User: The target is a phage integrase SAM-like domain-containing protein from Bacillus, possibly just one domain of it.

Target sequence: MWFLLLKFAVLDFLDDREFKNVTLKTLQSYRDILKQFENFCLEHDVINVEDITTIIMKRYILHYQKKGNNATLPSLKSSRCLAMALPS

Starting minibinder, 66 residues: DSDEEAERAFNKGEALLEKAKKDGKPKEAKKELADLIDDTDSPLVAAIYFGFYLMVLRIEIDNDDS

Here is the predicted structure of the unmutated complex.
């Protein structure tokens, strides 16, 4: 059994991109994107590369989309009354 | 549209992962995923491909473990 920390895999990927002579701005953009993904994984106890699964990927997609638009935003406006029924 | 783009990226990454398992050529799938990361302007899509890149990387390391 081997372990590769997600953090080191991210750094290894970034190293490979740097050897392809990408701009510093592009490299920083990769850092920002991958750091956000890494942080999400850590919040879900995914620390090693071997812990990455399609399940965690689906959760990340839902998490990301929920931040942009919360369709499950508590429709708790209705928890007060049926005010929405009045305008008609 | 971003939901549809994310779904397409997920399905493509999953197909590359399964291809790597079947072909025993994870290095090729890993390169394709890295190229897909380079080609996208979407942070979500890049992260999706990177997750699959890591899963293929695991297969590559397991195959080279001797």
């Amino acid at each position: 059994m081997w372990f590769l920390l997600l953090k080191f895999a991210v750094l290894d990927f970034l190293d490979d991109r740097e050897f392809k002579n990408v701009t510093l701005k592009t490299l920083q953009s990769y850092r920002d994107i991958l750091k956000q993904f890494e942080n999400f994984c850590l919040e879900h106890d995914v620390i090693n590369v071997e812990d990455i699964t399609t399940i965690i990927m689906k959760r990340y997609i839902l998490h990301y989309q929920k931040k942009g638009n919360n369709a499950t935003l508590p429709s708790l406006k209705s928890s007060r009354c049926l005010a929405m029924a009045l305008p008609s | 549209d971003s939901d549809e783009e994310a779904e397409r990226a997920f399905n493509k990454g999953e197909a590359l992962l399964e291809k790597a398992k079947k072909d025993g050529k994870p290095k090729e799938a890993k390169k394709e995923l890295a190229d897909l990361i380079d080609d996208t302007d979407s942070p979500l899509v890049a992260a999706i491909y990177f997750g699959f890149y890591l899963m293929v990387l695991r297969i590559e390391i397991d195959n080279d473990d001797s």

How does this design sit on the target?

Advisor: All structures and outcomes here are computed, and none has been tested experimentally. The binder's third helix supplies most of the contact: F50 lies against target V10, F13, L34 and F37, L44 against target Y60, I61 and Y64, and L54 against target V49 and I52. From the first helix, F10 meets target T54, K58 and I61. From the second, D38 forms a salt bridge with target R17.

User: Does A46I/A47W/L54E improve predicted affinity over the starting design?

Advisor: No, predicted affinity is far poorer. I46 reaches target Y30 and I33, and W47 spreads from target Y60 onto I33, Q36 and F37. E54 leaves target V49 and I52 for W2, L5, L6 and A9. A charge among nonpolar groups and an oversized tryptophan are both plausible costs.

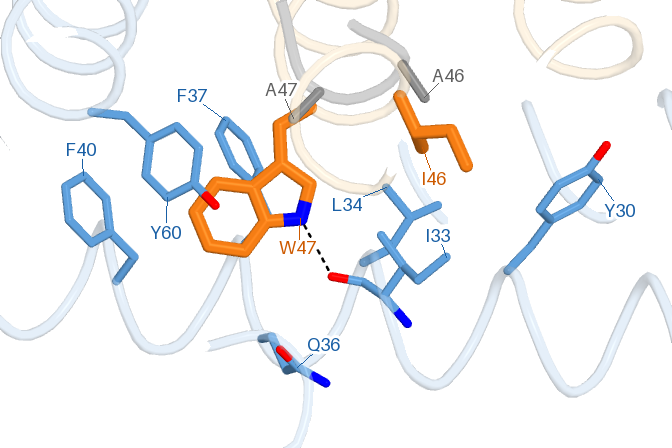
A47W and A46I beside target Y30, I33, F37 and Y60, with old side chains gray, new ones orange and target residues blue. These views use one predicted model apiece and draw its polar contacts as dashes; a bond that most other predictions lack is treated as absent in the text.

User: Could you check whether D3E/F50Y/Y53F makes a stronger partner?

Advisor: It makes a weaker one, by prediction. E3 loses the hydrogen bond to target Q65, while F53 still touches target F13. Y50 keeps its neighbors and adds hydrogen bonds to the backbone of target A9 and V10. Its hydroxyl may suit this oily pocket poorly, but the contacts do not settle the cause.

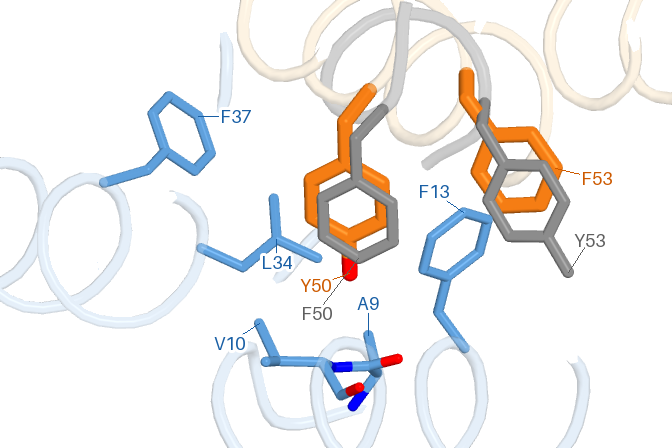
F50Y and Y53F near target A9, V10, F13, L34 and F37.

User: R58Q: keep or toss?

Advisor: Keep; predicted binding improves, and this becomes the working design. Glutamine retains arginine's contact with target E50, including the backbone hydrogen bond, but leaves target W2. A shorter, neutral donor apparently suffices, though the contacts do not show why it does better.

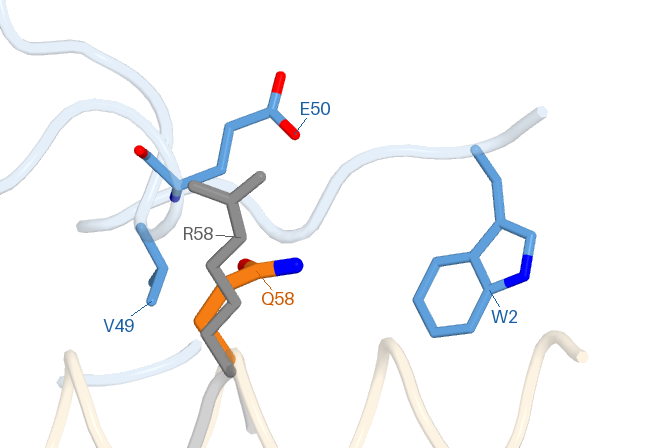
R58Q beside target W2, V49 and E50.

User: Weaker or stronger with L44Q/A47L?

Advisor: Weaker, as modelled. L44 covers target Y60, I61 and Y64, whereas polar Q44 holds only Y64. L47 adds target F37, which may not make up for that lost hydrophobic packing.

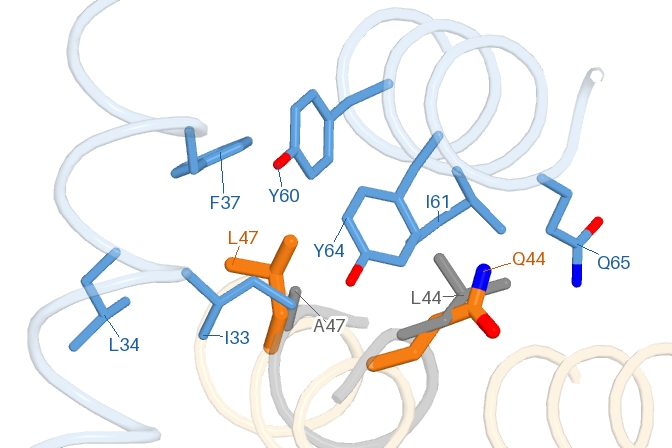
A47L and L44Q among target F37, Y60, I61 and Y64.

User: Is E7A a gain, a loss or neutral?

Advisor: Neutral in the prediction, so E7 stays. The glutamate has no consistent target contact here, and alanine only grazes target A85.

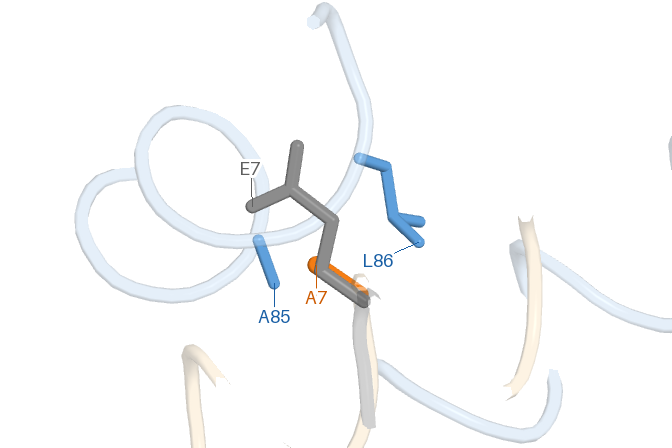
E7A near target A85 and L86.

User: Does K31E/A46V/A47V give better affinity than the working design?

Advisor: Yes, predicted affinity is better, and all three carry forward. Positions 31 and 46 go from no stable contact to a salt bridge between E31 and target K20, despite nearby target D16, and packing of V46 on target Y30 and I33. V47 trades target I33 for F37 and keeps Y60. Compact valines plausibly fill space without crowding, though no substitution can be credited alone.

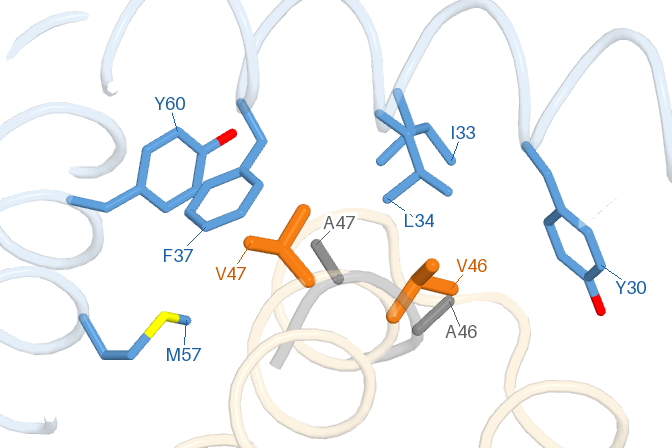
A47V and A46V against target Y30, I33, F37 and Y60.

User: Would P43F/F50N/Q58L give the target a stronger partner?

Advisor: No, a much weaker one is predicted. F43 adds target S29, and L58 adds target V49 but cannot donate the hydrogen bond to target E50. Small, polar N50 retains only target L34 from the aromatic ring's pocket, probably the main cost.

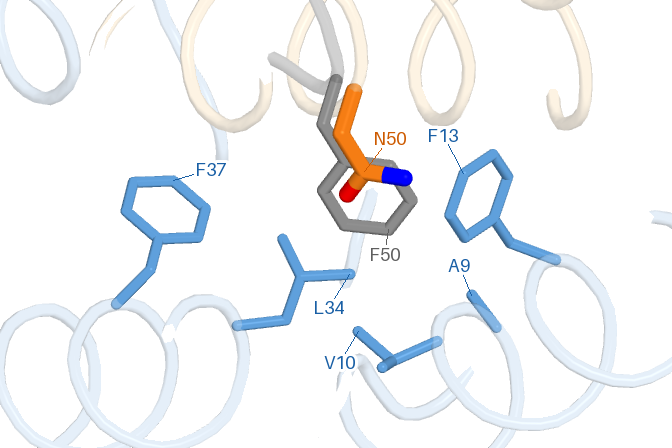
F50N amid target V10, F13, L34 and F37.

User: Keep or toss L44E/L54V/I61H?

Advisor: Toss; modelled binding worsens. E44 gains a hydrogen bond to target Q65 but leaves target Y60, putting charge on a hydrophobic patch. V54 keeps leucine's partners with less bulk, and H61 moves from target L4 to W2. Reduced nonpolar packing may be the common cost.

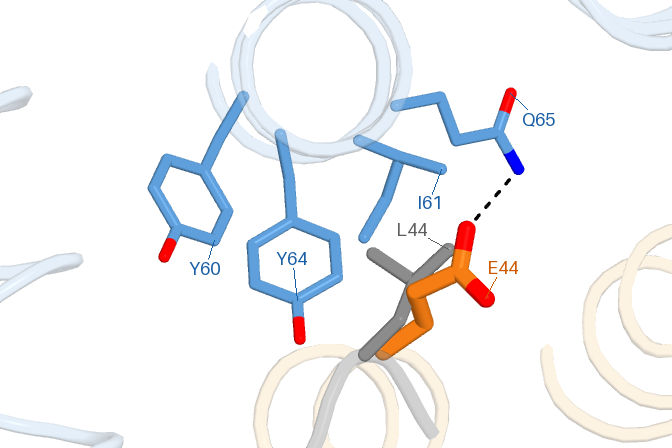
L44E beside target Y60, I61, Y64 and Q65.

User: Is the binder weaker or stronger with D1Q/D3S/F52W?

Advisor: Stronger, by prediction, so this is the new working design. Position 1 makes no lasting contact either way, and S3 gives up target K77 and merely brushes Q65. W52 keeps target T54 and extends to M57. The larger ring may help, as may removing two negative charges.

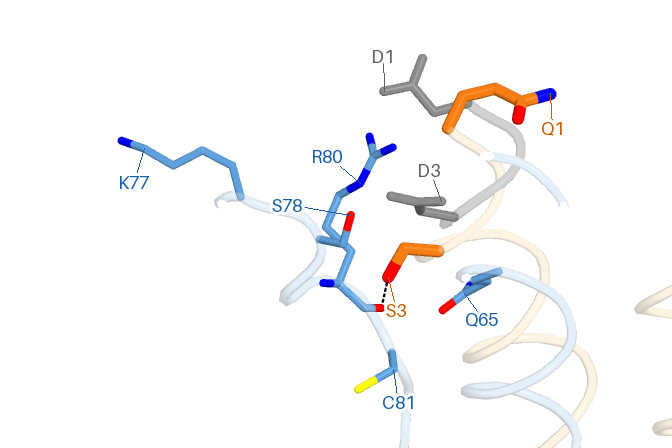
D3S and D1Q near target Q65 and K77.

User: How would you label A6T/F10Q/L44A: gain, loss or neutral?

Advisor: A predicted loss. Position 6 stays off the interface. F10 covers target T54, M57, K58 and I61, but Q10 only skims M57 and K58. A44 loses target Y64 and hardly reaches I61. Two hydrophobic anchors shrink together, which likely explains it.

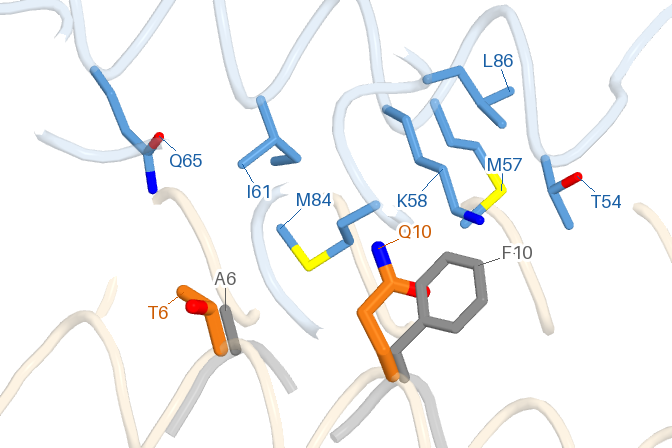
F10Q and A6T near target T54, M57, K58 and I61.

User: Does E14K/M55R raise affinity?

Advisor: Yes, computed affinity rises, and both are kept. Where E14 has no regular partner, K14 lies against target P87 and hydrogen-bonds to the S88 backbone. Binder E7 and F10 also gain target L86 and P87, respectively. R55 loosens methionine's packing on target I52, T53 and M57, so the benefit may come from engaging the target's tail.

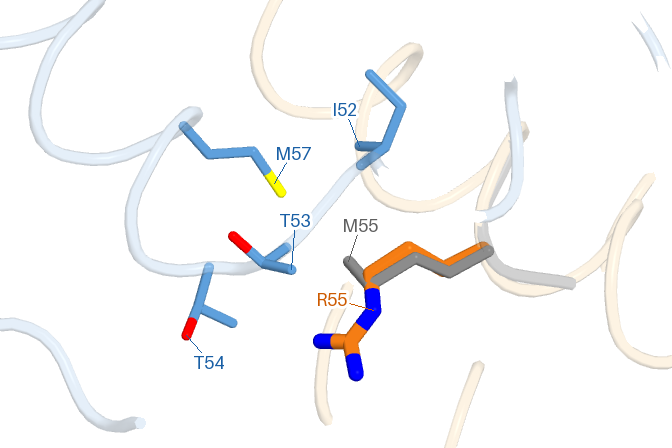
M55R beside target I52, T53, T54 and M57.

User: Could you check whether D64Y makes a stronger partner?

Advisor: It makes an equivalent one, as modelled, and D64 stays. Tyrosine reaches target W2 where aspartate has no steady contact, but this peripheral packing appears to add little.

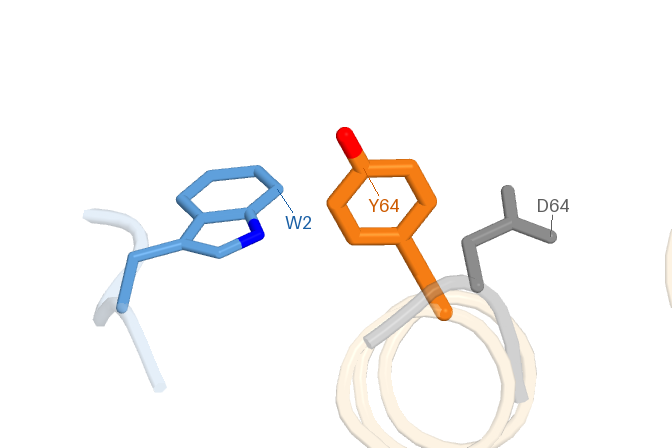
D64Y next to target W2.

User: L44Y/F50L/L54F: keep or toss?

Advisor: Toss; predicted binding is far worse. Y44 trades target Y60 for Q65, and L50 loses target V10 and F37. F54 spreads onto target L6, A9, V10 and L34. The binder shifts, and F10 leaves the target's tail. Moving the ring from 50 to 54 seems to disturb the overall fit.

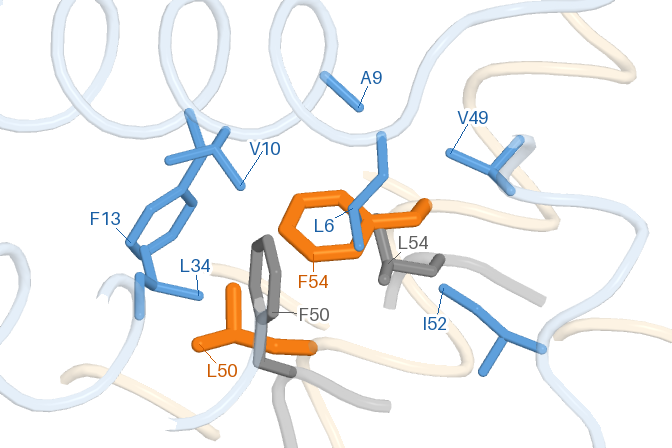
L54F and F50L among target L6, V10, F13, L34, V49 and I52.

User: Weaker or stronger with A34E/W52V?

Advisor: Much weaker in the prediction. A34 barely meets target F13 and R17, while E34 pairs with target K20 but sits near like-charged D16. V52 loses tryptophan's hold on target T54 and M57. Since E31 tolerates similar charged neighbors, the missing ring is the likelier cause.

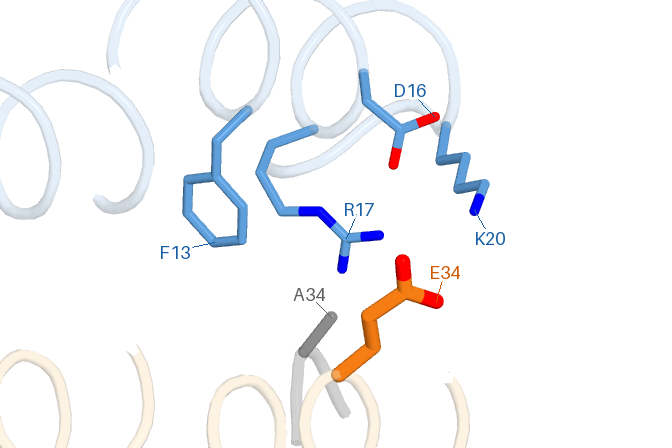
A34E near target F13, D16, R17 and K20.

User: Gain, loss or neutral for F10I/A34L/D65E?

Advisor: A large predicted loss. I10 leaves target T54, M57, K58, I61 and P87, touching only L82, A85 and L86. L34 presses on target F13 and R17, binder D35 loses its salt bridge to that arginine, and E65 loosens contact with target W2. Isoleucine probably cannot span helix and tail as phenylalanine does.

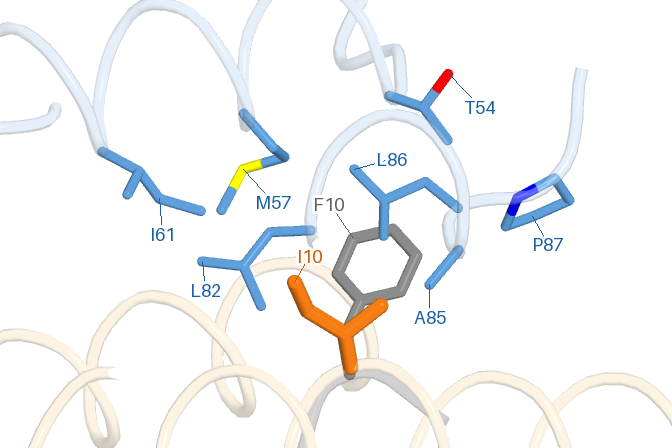
F10I among target T54, M57, I61, L82, A85 and L86.

User: Does E7V/V47T/Y53R give better affinity?

Advisor: No, predicted affinity is about equal, so the working design stands. V7 drops target L82 and L86. T47, shaped like valine, keeps target F37 and Y60, and R53 still lies on target F13, perhaps through its long aliphatic stem.

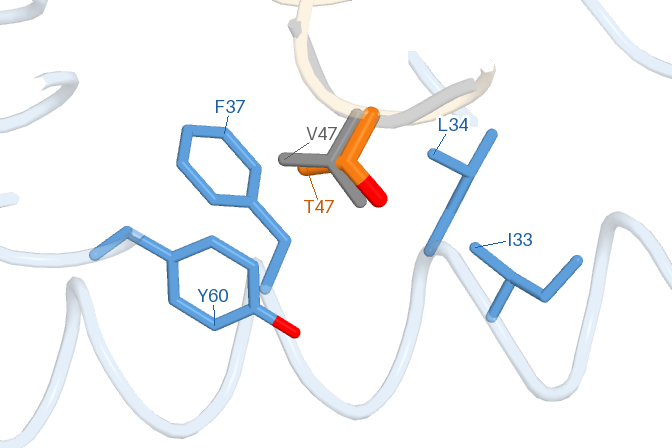
V47T against target F37 and Y60.

User: Would G51L/Y53A make a stronger partner?

Advisor: No, a far weaker one is expected. G51 scarcely touches target I52 and M57, whereas L51 pushes against target F37 and M57. A53 loses target F13. The binder shifts, with E7 and F10 leaving the target's tail, suggesting that leucine wedges the surfaces apart.

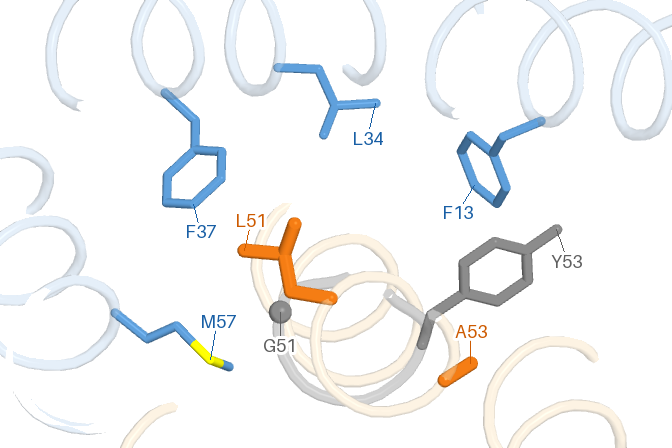
G51L and Y53A near target F13, F37 and M57.

User: Which design is best overall?

Advisor: The one combining R58Q, K31E/A46V/A47V, D1Q/D3S/F52W and E14K/M55R. It is predicted to bind far better than the start, with a confidently modelled interface.

Final sequence: QSSEEAERAFNKGKALLEKAKKDGKPKEAKEELADLIDDTDSPLVVVIYFGWYLRVLQIEIDNDDS

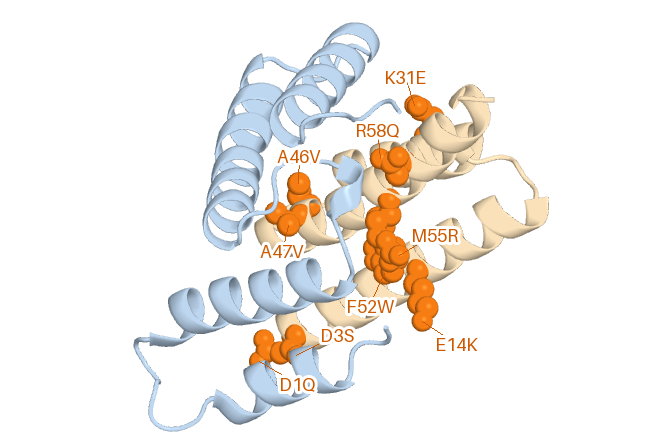
The final complex, with the target pale blue, the binder pale orange and side chains differing from the start as orange spheres.

User: What does this target want from a binder?

Advisor: The predictions favor a closely fitted hydrophobic third helix, though most evidence comes from grouped substitutions. Binder F50 fills the pocket of target V10, F13, L34 and F37. Leucines suit 44, against target Y60, I61 and Y64, and 54, against target V49 and I52. Compact branched residues suit 46 and 47, glycine suits 51, tryptophan at 52 covers target T54 and M57, and 53 seems to need enough length to reach target F13. Binder F10 links the target's I61 helix to its tail.

Around that core, the predictions favor acidic binder residues at 31, 35 and 38 facing target R17 and K20, K14 toward the tail, and Q58 donating to the target E50 backbone. They argue against polar or smaller replacements at binder 10, 44, 50 and 54, a small side chain at 52, and extra bulk at 34, 47, 51 or 54.